The site on bacterial S-adenosylmethionine decarboxylase proenzyme posed a problem of mixed chemistry. Acidic and basic side chains lay among nonpolar ones across helices, strands and loops, so a binder had to cover hydrophobic surface while accommodating charges of both signs.

Target sequence: MPEHSPVGRHILLELSGCSAALLRSEEQLECLLVEGARAGGATVVSSHFHGFEPQGVSGVVVIAESHVTIHTWPEHGYAAVDVFTCGEHLVADCVGDEVVARLRADHVKRTVVNRAPAGSDVLPPVSQNVEGACYA

Starting nanobody (VHH) sequence: DVQLVESGGGLVQAGGSLGLSCAASGTISIRGPWGWYRQAPGKQREMVATSLLSGSLIYADSAKGRFTISRDNAKNTVYLQMNSLKPEDTAVYYCNYDNRKNDEYTYLYWGQGTQVTVSS

Modelled complex:
Amino acid sequence: MPEHSPVGRHILLELSGCSAALLRSEEQLECLLVEGARAGGATVVSSHFHGFEPQGVSGVVVIAESHVTIHTWPEHGYAAVDVFTCGEHLVADCVGDEVVARLRADHVKRTVVNRAPAGSDVLPPVSQNVEGACYA
Amino acid sequence: DVQLVESGGGLVQAGGSLGLSCAASGTISIRGPWGWYRQAPGKQREMVATSLLSGSLIYADSAKGRFTISRDNAKNTVYLQMNSLKPEDTAVYYCNYDNRKNDEYTYLYWGQGTQVTVSS
């Protein structure tokens, strides 16, 4: 675990414009999220998905680094996804990108939350790769 | 900021091939999805192919088996090779990437687009 890194990186994704048929499909969603987590560099441990009446799916993929979750509203073409990993934020970002691409969202809003134990007075350095200059 | 310049569009007969390119300037590296969208007259813009940082390549169903996305990091360029073109592929093709300037939302950069016309 790198020194001064947050304990975890939690990415919240608001996915809009998704196919209603896909968002109703428990089996397809499980496959897409498991494959997306693997493609993003996570090690999948297990998964559990539940379909609701009259529609909608809630599911979790447990990964060695924590989890990926989803809840869908097919009637709005909307899915709420979160990706949580401890350690390297790159894995969380990559998993998020894989899930967004596989769900074929028209629009995505992304919020990042750093997670750390109470009493952590020093925030780990946030990756400065968005500009590139901070790594030179 | 990053500027995207698409090239390679034009007129081609059905069944033909066309290669598109998109050169990015102003940055050392792309750290998000980088790919191609298209918009046909009267339709919404749709994803065609996207290259993810992980190395995954994602294609729309209409493009699978016919189109190939690739990137050349030394030239800071992404490419779309389009084979077996159909009149339905006629559209303005846009390059875009997500540069991740703001952690709260995705900030997408778009080029001005290049016209692809496939005649029957």

All structures were computed models, and all binding outcomes were predictions drawn from them, not measurements. Residues were numbered sequentially along each chain, without an antibody scheme. Each mutant was made from, and compared with, the best design at that point, termed the incumbent.

## Mutant 1: P33K/T106E

Under P33K/T106E, predicted binding was far worse, and the starting design was retained. Binder Pro33 in CDR1 had rested against target Asp97, while Thr106 in CDR3 had grazed target Val108 and Arg110. Although both new charges looked complementary to these neighbours, the mutant could not be placed reliably, and neither mutation could be singled out.

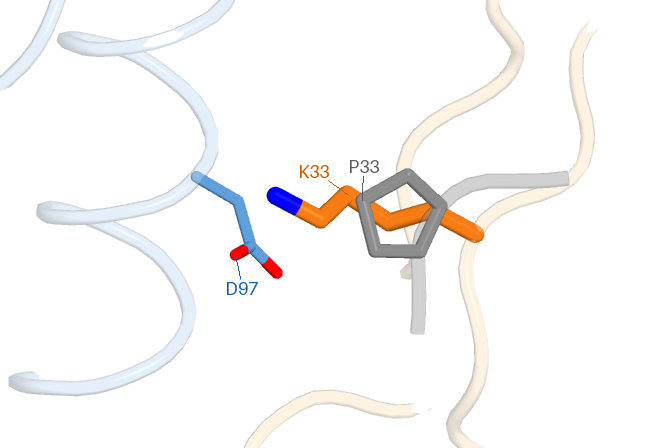
P33K near target Asp97, with the mutant laid onto the earlier pose, the old side chain gray, the new one orange and the target residue blue. Only one of the repeated predictions is pictured each time, with dashes for its possible hydrogen bonds; the discussion ignores those that don't recur across predictions.

## Mutant 2: N99E

N99E probably left the binder holding the target less tightly, according to the model, and was discarded. Neither asparagine nor glutamate at this CDR3 position made a persistent target contact. However, the pose shifted and binder Leu53 lost its packing against target Cys94, suggesting an indirect cost.

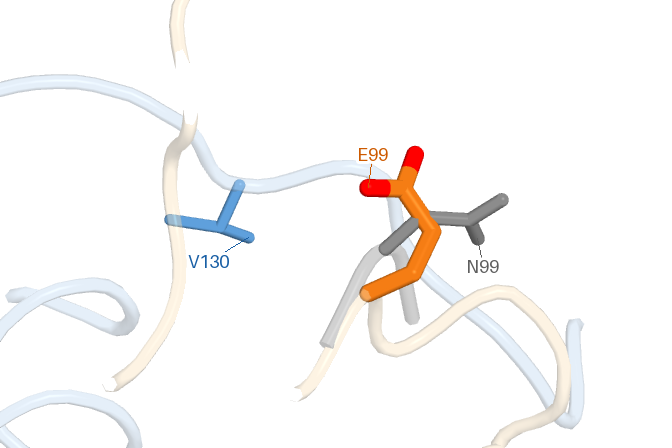
N99E, shown with target Val130.

## Mutant 3: R31K/R100Y

The computed verdict on R31K/R100Y was detrimental, and the pair was dropped. Binder Arg31 in CDR1 had contacted target Asn129. Binder Arg100 in CDR3 had formed a salt bridge with target Asp97 while lying against the target's like-charged Arg110. No dependable pose emerged for the mutant. Tyrosine cannot preserve that salt bridge, a plausible cost, although R31K may also have contributed.

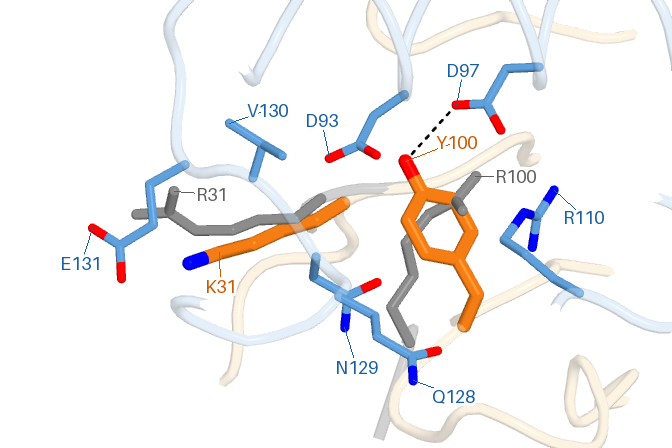
R31K/R100Y, with target residues including Asp93, Asp97, Arg110 and Asn129.

## Mutant 4: I58F

In a word, the prediction for I58F was better, and this mutant became the incumbent. Binder Ile58 in CDR2 had packed against target Ala101, whereas phenylalanine reached both Ala101 and Arg102. The pose shifted, removing a backbone hydrogen bond between binder Tyr59 and target Arg104. The broad ring, suited to lying against a methyl group and an arginine side chain, apparently outweighed that loss.

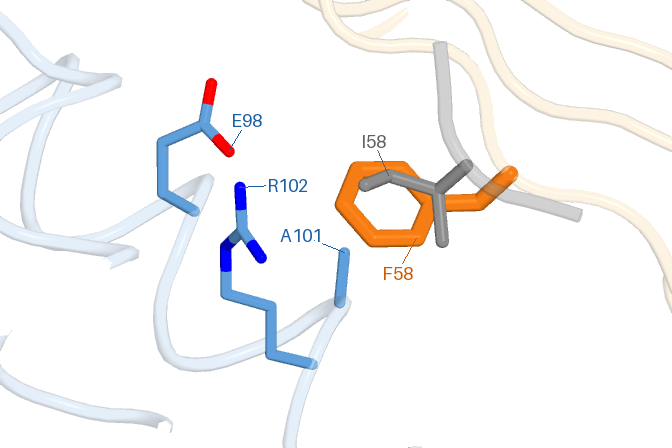
I58F, shown with target Glu98, Ala101 and Arg102.

## Mutant 5: D98Q

The D98Q mutant was predicted to bind better and was carried forward. Binder Asp98 in CDR3 had lacked a stable partner, but glutamine hydrogen-bonded to the backbone of target Glu131. As the pose adjusted, the binder's framework joined in: Tyr37 bonded to the backbone of target Gly132, and Met47 met target Ala133 and Cys134. A longer, neutral hydrogen-bond donor probably suited the surroundings of a glutamate better than another carboxylate did.

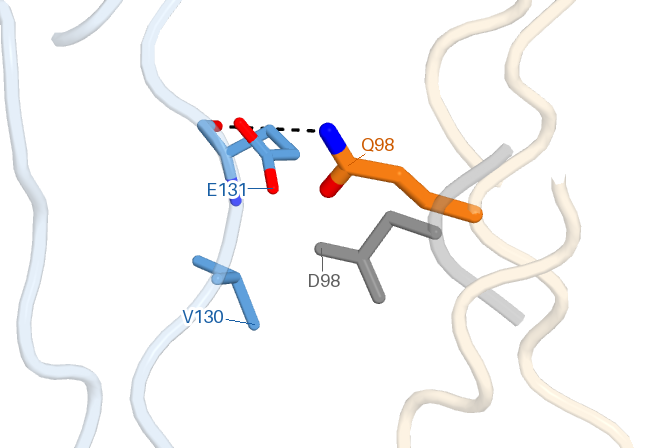
D98Q, shown with target Val130 and Glu131.

## Mutant 6: T106S

Set against the incumbent, T106S underperformed in predicted binding and was not kept. Serine preserved this CDR3 position's backbone hydrogen bond to target Gln128 but lost the packing against target Val130, pointing to a role for threonine's methyl group. Elsewhere, binder Arg31 gained contact with target Leu90, while binder Glu104 parted from target Val126.

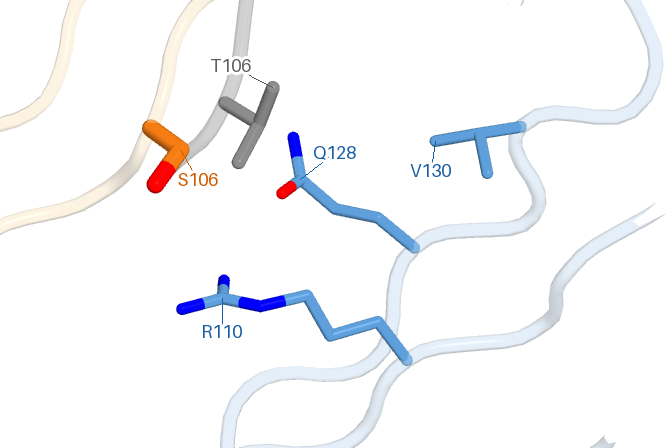
T106S, shown with target Arg110, Gln128 and Val130.

## Mutant 7: F58L

With F58L, modelled binding was far worse, so phenylalanine stayed. Its ring had covered target Ala101 and Arg102, whereas the leucine mutant had no trustworthy placement. Hydrophobicity alone thus seemed insufficient at this CDR2 position. Because isoleucine had supported a pose earlier, side-chain shape probably mattered as well.

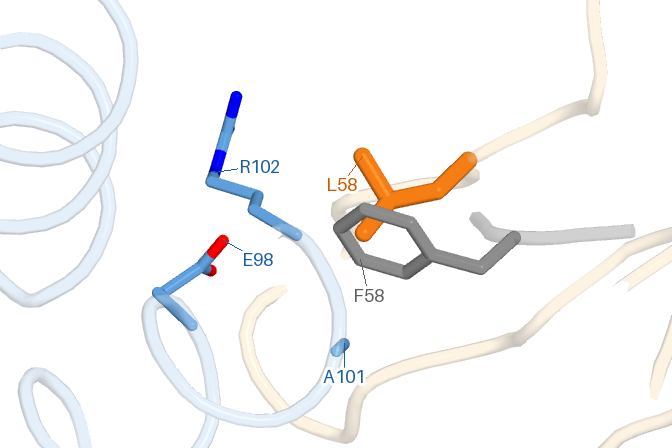
F58L, shown with target Glu98, Ala101 and Arg102.

## Mutant 8: P33A/D103Y

P33A/D103Y was expected to leave the binder much less tightly bound and was rejected. Binder Pro33 had contacted target Asp97, and Asp103 in CDR3 had made a backbone hydrogen bond to target Arg9. The mutant adopted a different pose in which neither new residue steadily engaged the target. Loss of proline's rigidity, the bulk of tyrosine, or both could have been responsible.

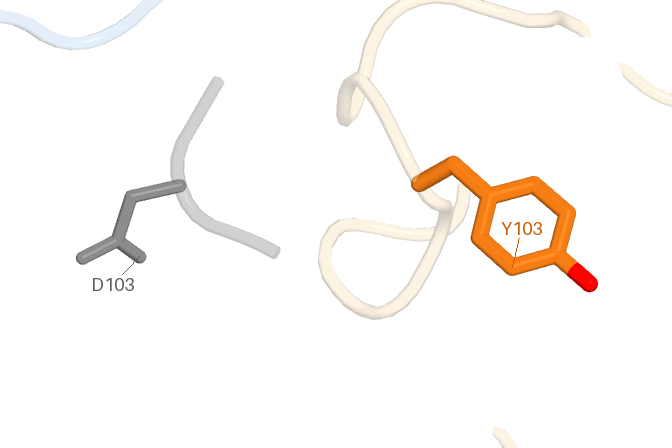
D103Y, with the old binder laid onto the new pose and no target residue near enough to draw.

## Mutant 9: P33R/F58W

Evaluation of P33R/F58W returned a strongly detrimental prediction, leaving the incumbent in place. Binder Pro33 had lain against target Asp97, and binder Phe58 against target Ala101 and Arg102. With both enlarged, the model settled on no convincing complex. Crowding was one possible cause, but tryptophan was never tested alone and could not be blamed separately.

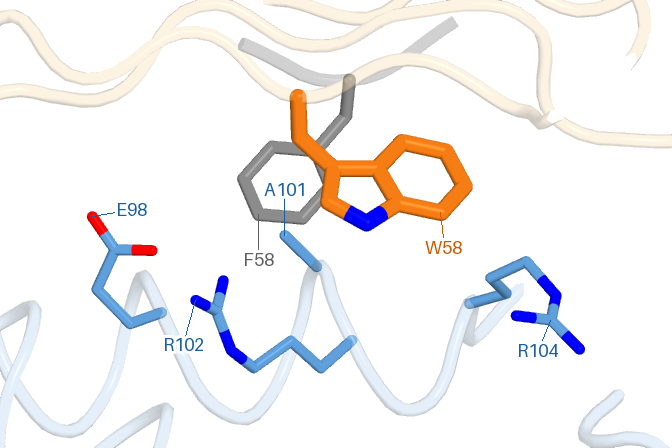
F58W, shown with target Glu98, Ala101, Arg102 and Arg104.

## Mutant 10: L53S

Put briefly, predicted binding with L53S was far worse, and leucine was retained. Binder Leu53 in CDR2 had nestled against Leu90 and Cys94 on the target's helical surface, whereas serine only brushed Cys94. The pose moved, separating binder Met47 from target Ala133 and breaking the salt bridge between binder Asp61 and target Arg104. A small polar side chain presumably could not cover this nonpolar patch.

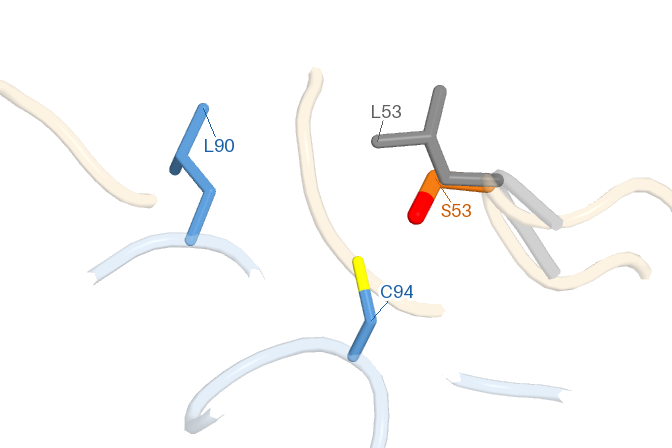
L53S, shown with target Leu90 and Cys94.

## Mutant 11: F58S

The F58S mutant bound far worse in the model and was set aside. It removed the CDR2 ring that had lain across target Ala101 and Arg102, and no reliable pose was found. Together with the leucine result, this suggested that the position benefited from a broad, suitably shaped nonpolar surface.

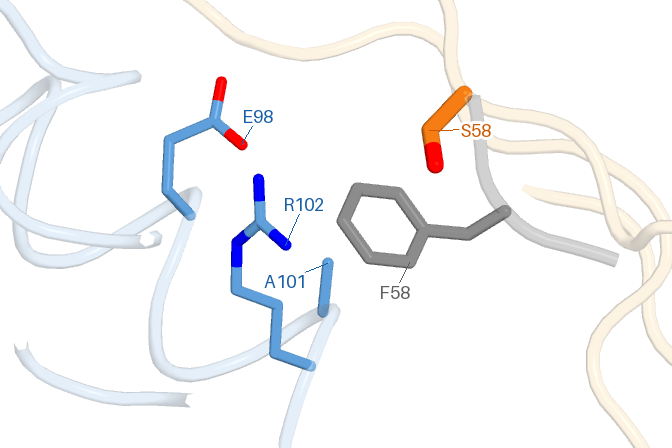
F58S, shown with target Glu98, Ala101 and Arg102.

## Mutant 12: N96E

N96E fell short of the incumbent in computed binding and was not adopted. Binder Asn96, at the base of CDR3, had only skimmed target Glu131, and glutamate made no lasting contact. In the shifted pose, binder Met47 lost target Ala133 and Cys134, and binder Trp110 lost target Glu131. Repulsion between the new carboxylate and Glu131 may have displaced this target segment from the framework.

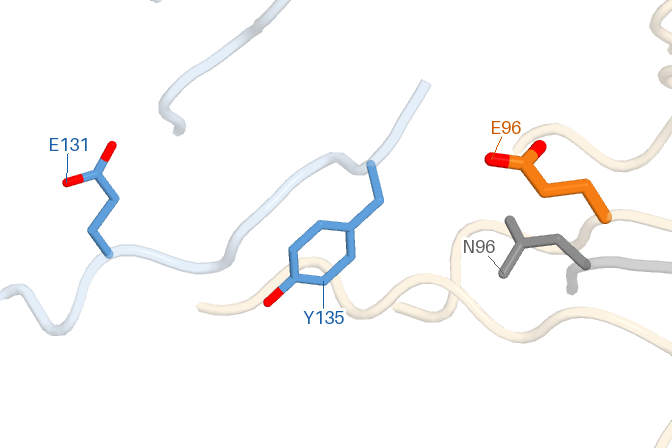
N96E, shown with target Glu131 and Tyr135.

## Mutant 13: N99D/Y107K

Under N99D/Y107K, predicted binding was better, and both mutations entered the incumbent. Neither CDR3 position touched the target consistently before or after, so direct contacts did not explain the gain. An effect on loop conformation or longer-range electrostatics was conceivable, but neither mutation could be credited individually.

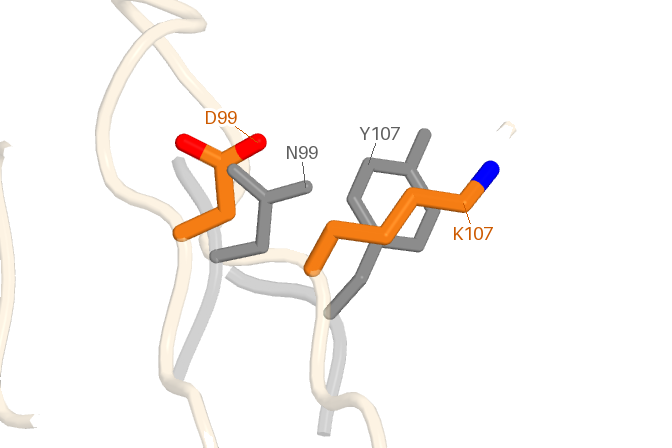
N99D/Y107K, with no target residue near enough to draw.

## Mutant 14: L53W/T106Y

By prediction, L53W/T106Y probably loosened binding, and the incumbent stood. In CDR2, tryptophan kept leucine's contact with target Cys94 but not with Leu90. Binder Thr106 had hydrogen-bonded to target Arg110, made a backbone hydrogen bond to target Gln128 and packed against target Val130; tyrosine merely leaned on Gln128. Both aromatic residues seemed to fit less well, although their costs were not separated.

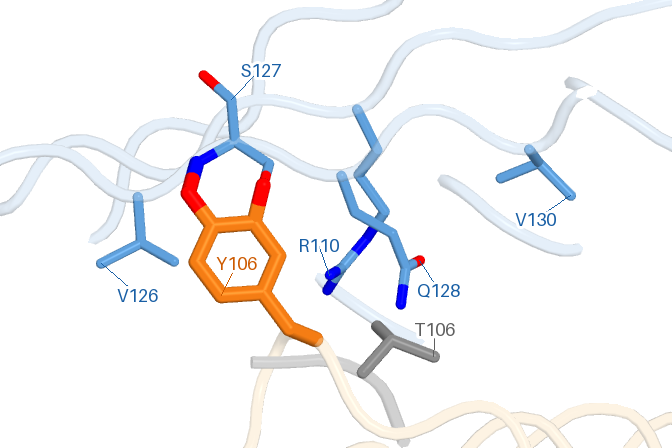
T106Y, with target residues including Arg110, Gln128 and Val130.

## Mutant 15: S54G/Q98L

For S54G/Q98L, the modelled verdict was strongly detrimental, and neither mutation was kept. Binder Ser54 in CDR2 had hydrogen-bonded to target Glu98, whereas glycine scarcely reached target Ala39 and Glu98. Binder Gln98 had packed against target Glu131 in this incumbent, but leucine met target Cys134 and Tyr135 instead.

Binder Arg31 gained a salt bridge to target Asp93, binder Pro33 contacted target Tyr135, and binder Tyr37 bonded to the backbone of target Ala133. Meanwhile, binder Asp61 lost its salt bridge to target Arg104. The new contacts apparently did not compensate for those lost, and either mutation could have contributed.

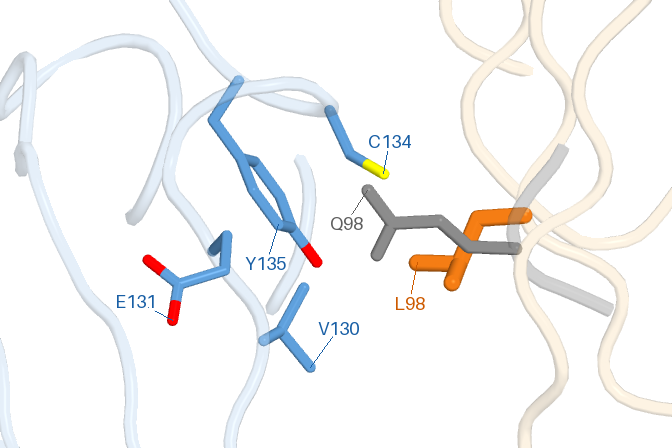
Q98L, shown with target Val130, Glu131, Cys134 and Tyr135.

## Final design and site preferences

The best design overall was mutant 13, which carried I58F/D98Q/N99D/Y107K. It was predicted to bind far better than the starting nanobody, with a confidently modelled interface.

Final sequence: DVQLVESGGGLVQAGGSLGLSCAASGTISIRGPWGWYRQAPGKQREMVATSLLSGSLFYADSAKGRFTISRDNAKNTVYLQMNSLKPEDTAVYYCNYQDRKNDEYTKLYWGQGTQVTVSS

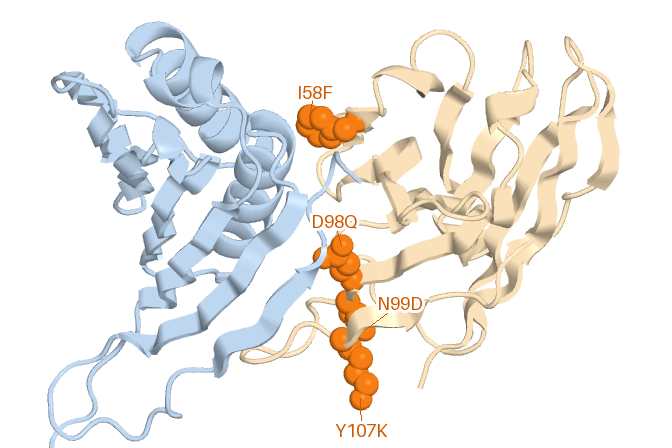
The final complex, with the target pale blue, the binder pale orange and side chains that differ from the start as orange spheres.

On the target's helical surface, the predictions favored an aliphatic leucine at binder position 53 against target Leu90 and Cys94, and a phenyl ring at binder position 58 against target Ala101 and Arg102. Between these patches, the hydroxyls of binder Ser54 and Ser56 bonded to target Glu98, while binder Pro33 and the positively charged Arg100 engaged target Asp97. These supporting residues were never tested singly.

Along the target's C-terminal stretch, the predictions favored threonine at binder position 106, against target Val130, and neutral amides at binder positions 96 and 98, near target Glu131. The binder's framework completed this surface, with Arg45 forming a salt bridge to Glu131 and Tyr37, Met47 and Trp110 supplying packing. Binder Asp99 and Lys107 were supported only as a pair.

The binder changes to avoid, by these predictions, were acidic residues at 96 or 98, glutamate at 99, serine at 53, 58 or 106, and leucine at 58. Every combination that replaced Pro33 or introduced tryptophan or tyrosine was also disfavored, suggesting that fit mattered more here than added bulk.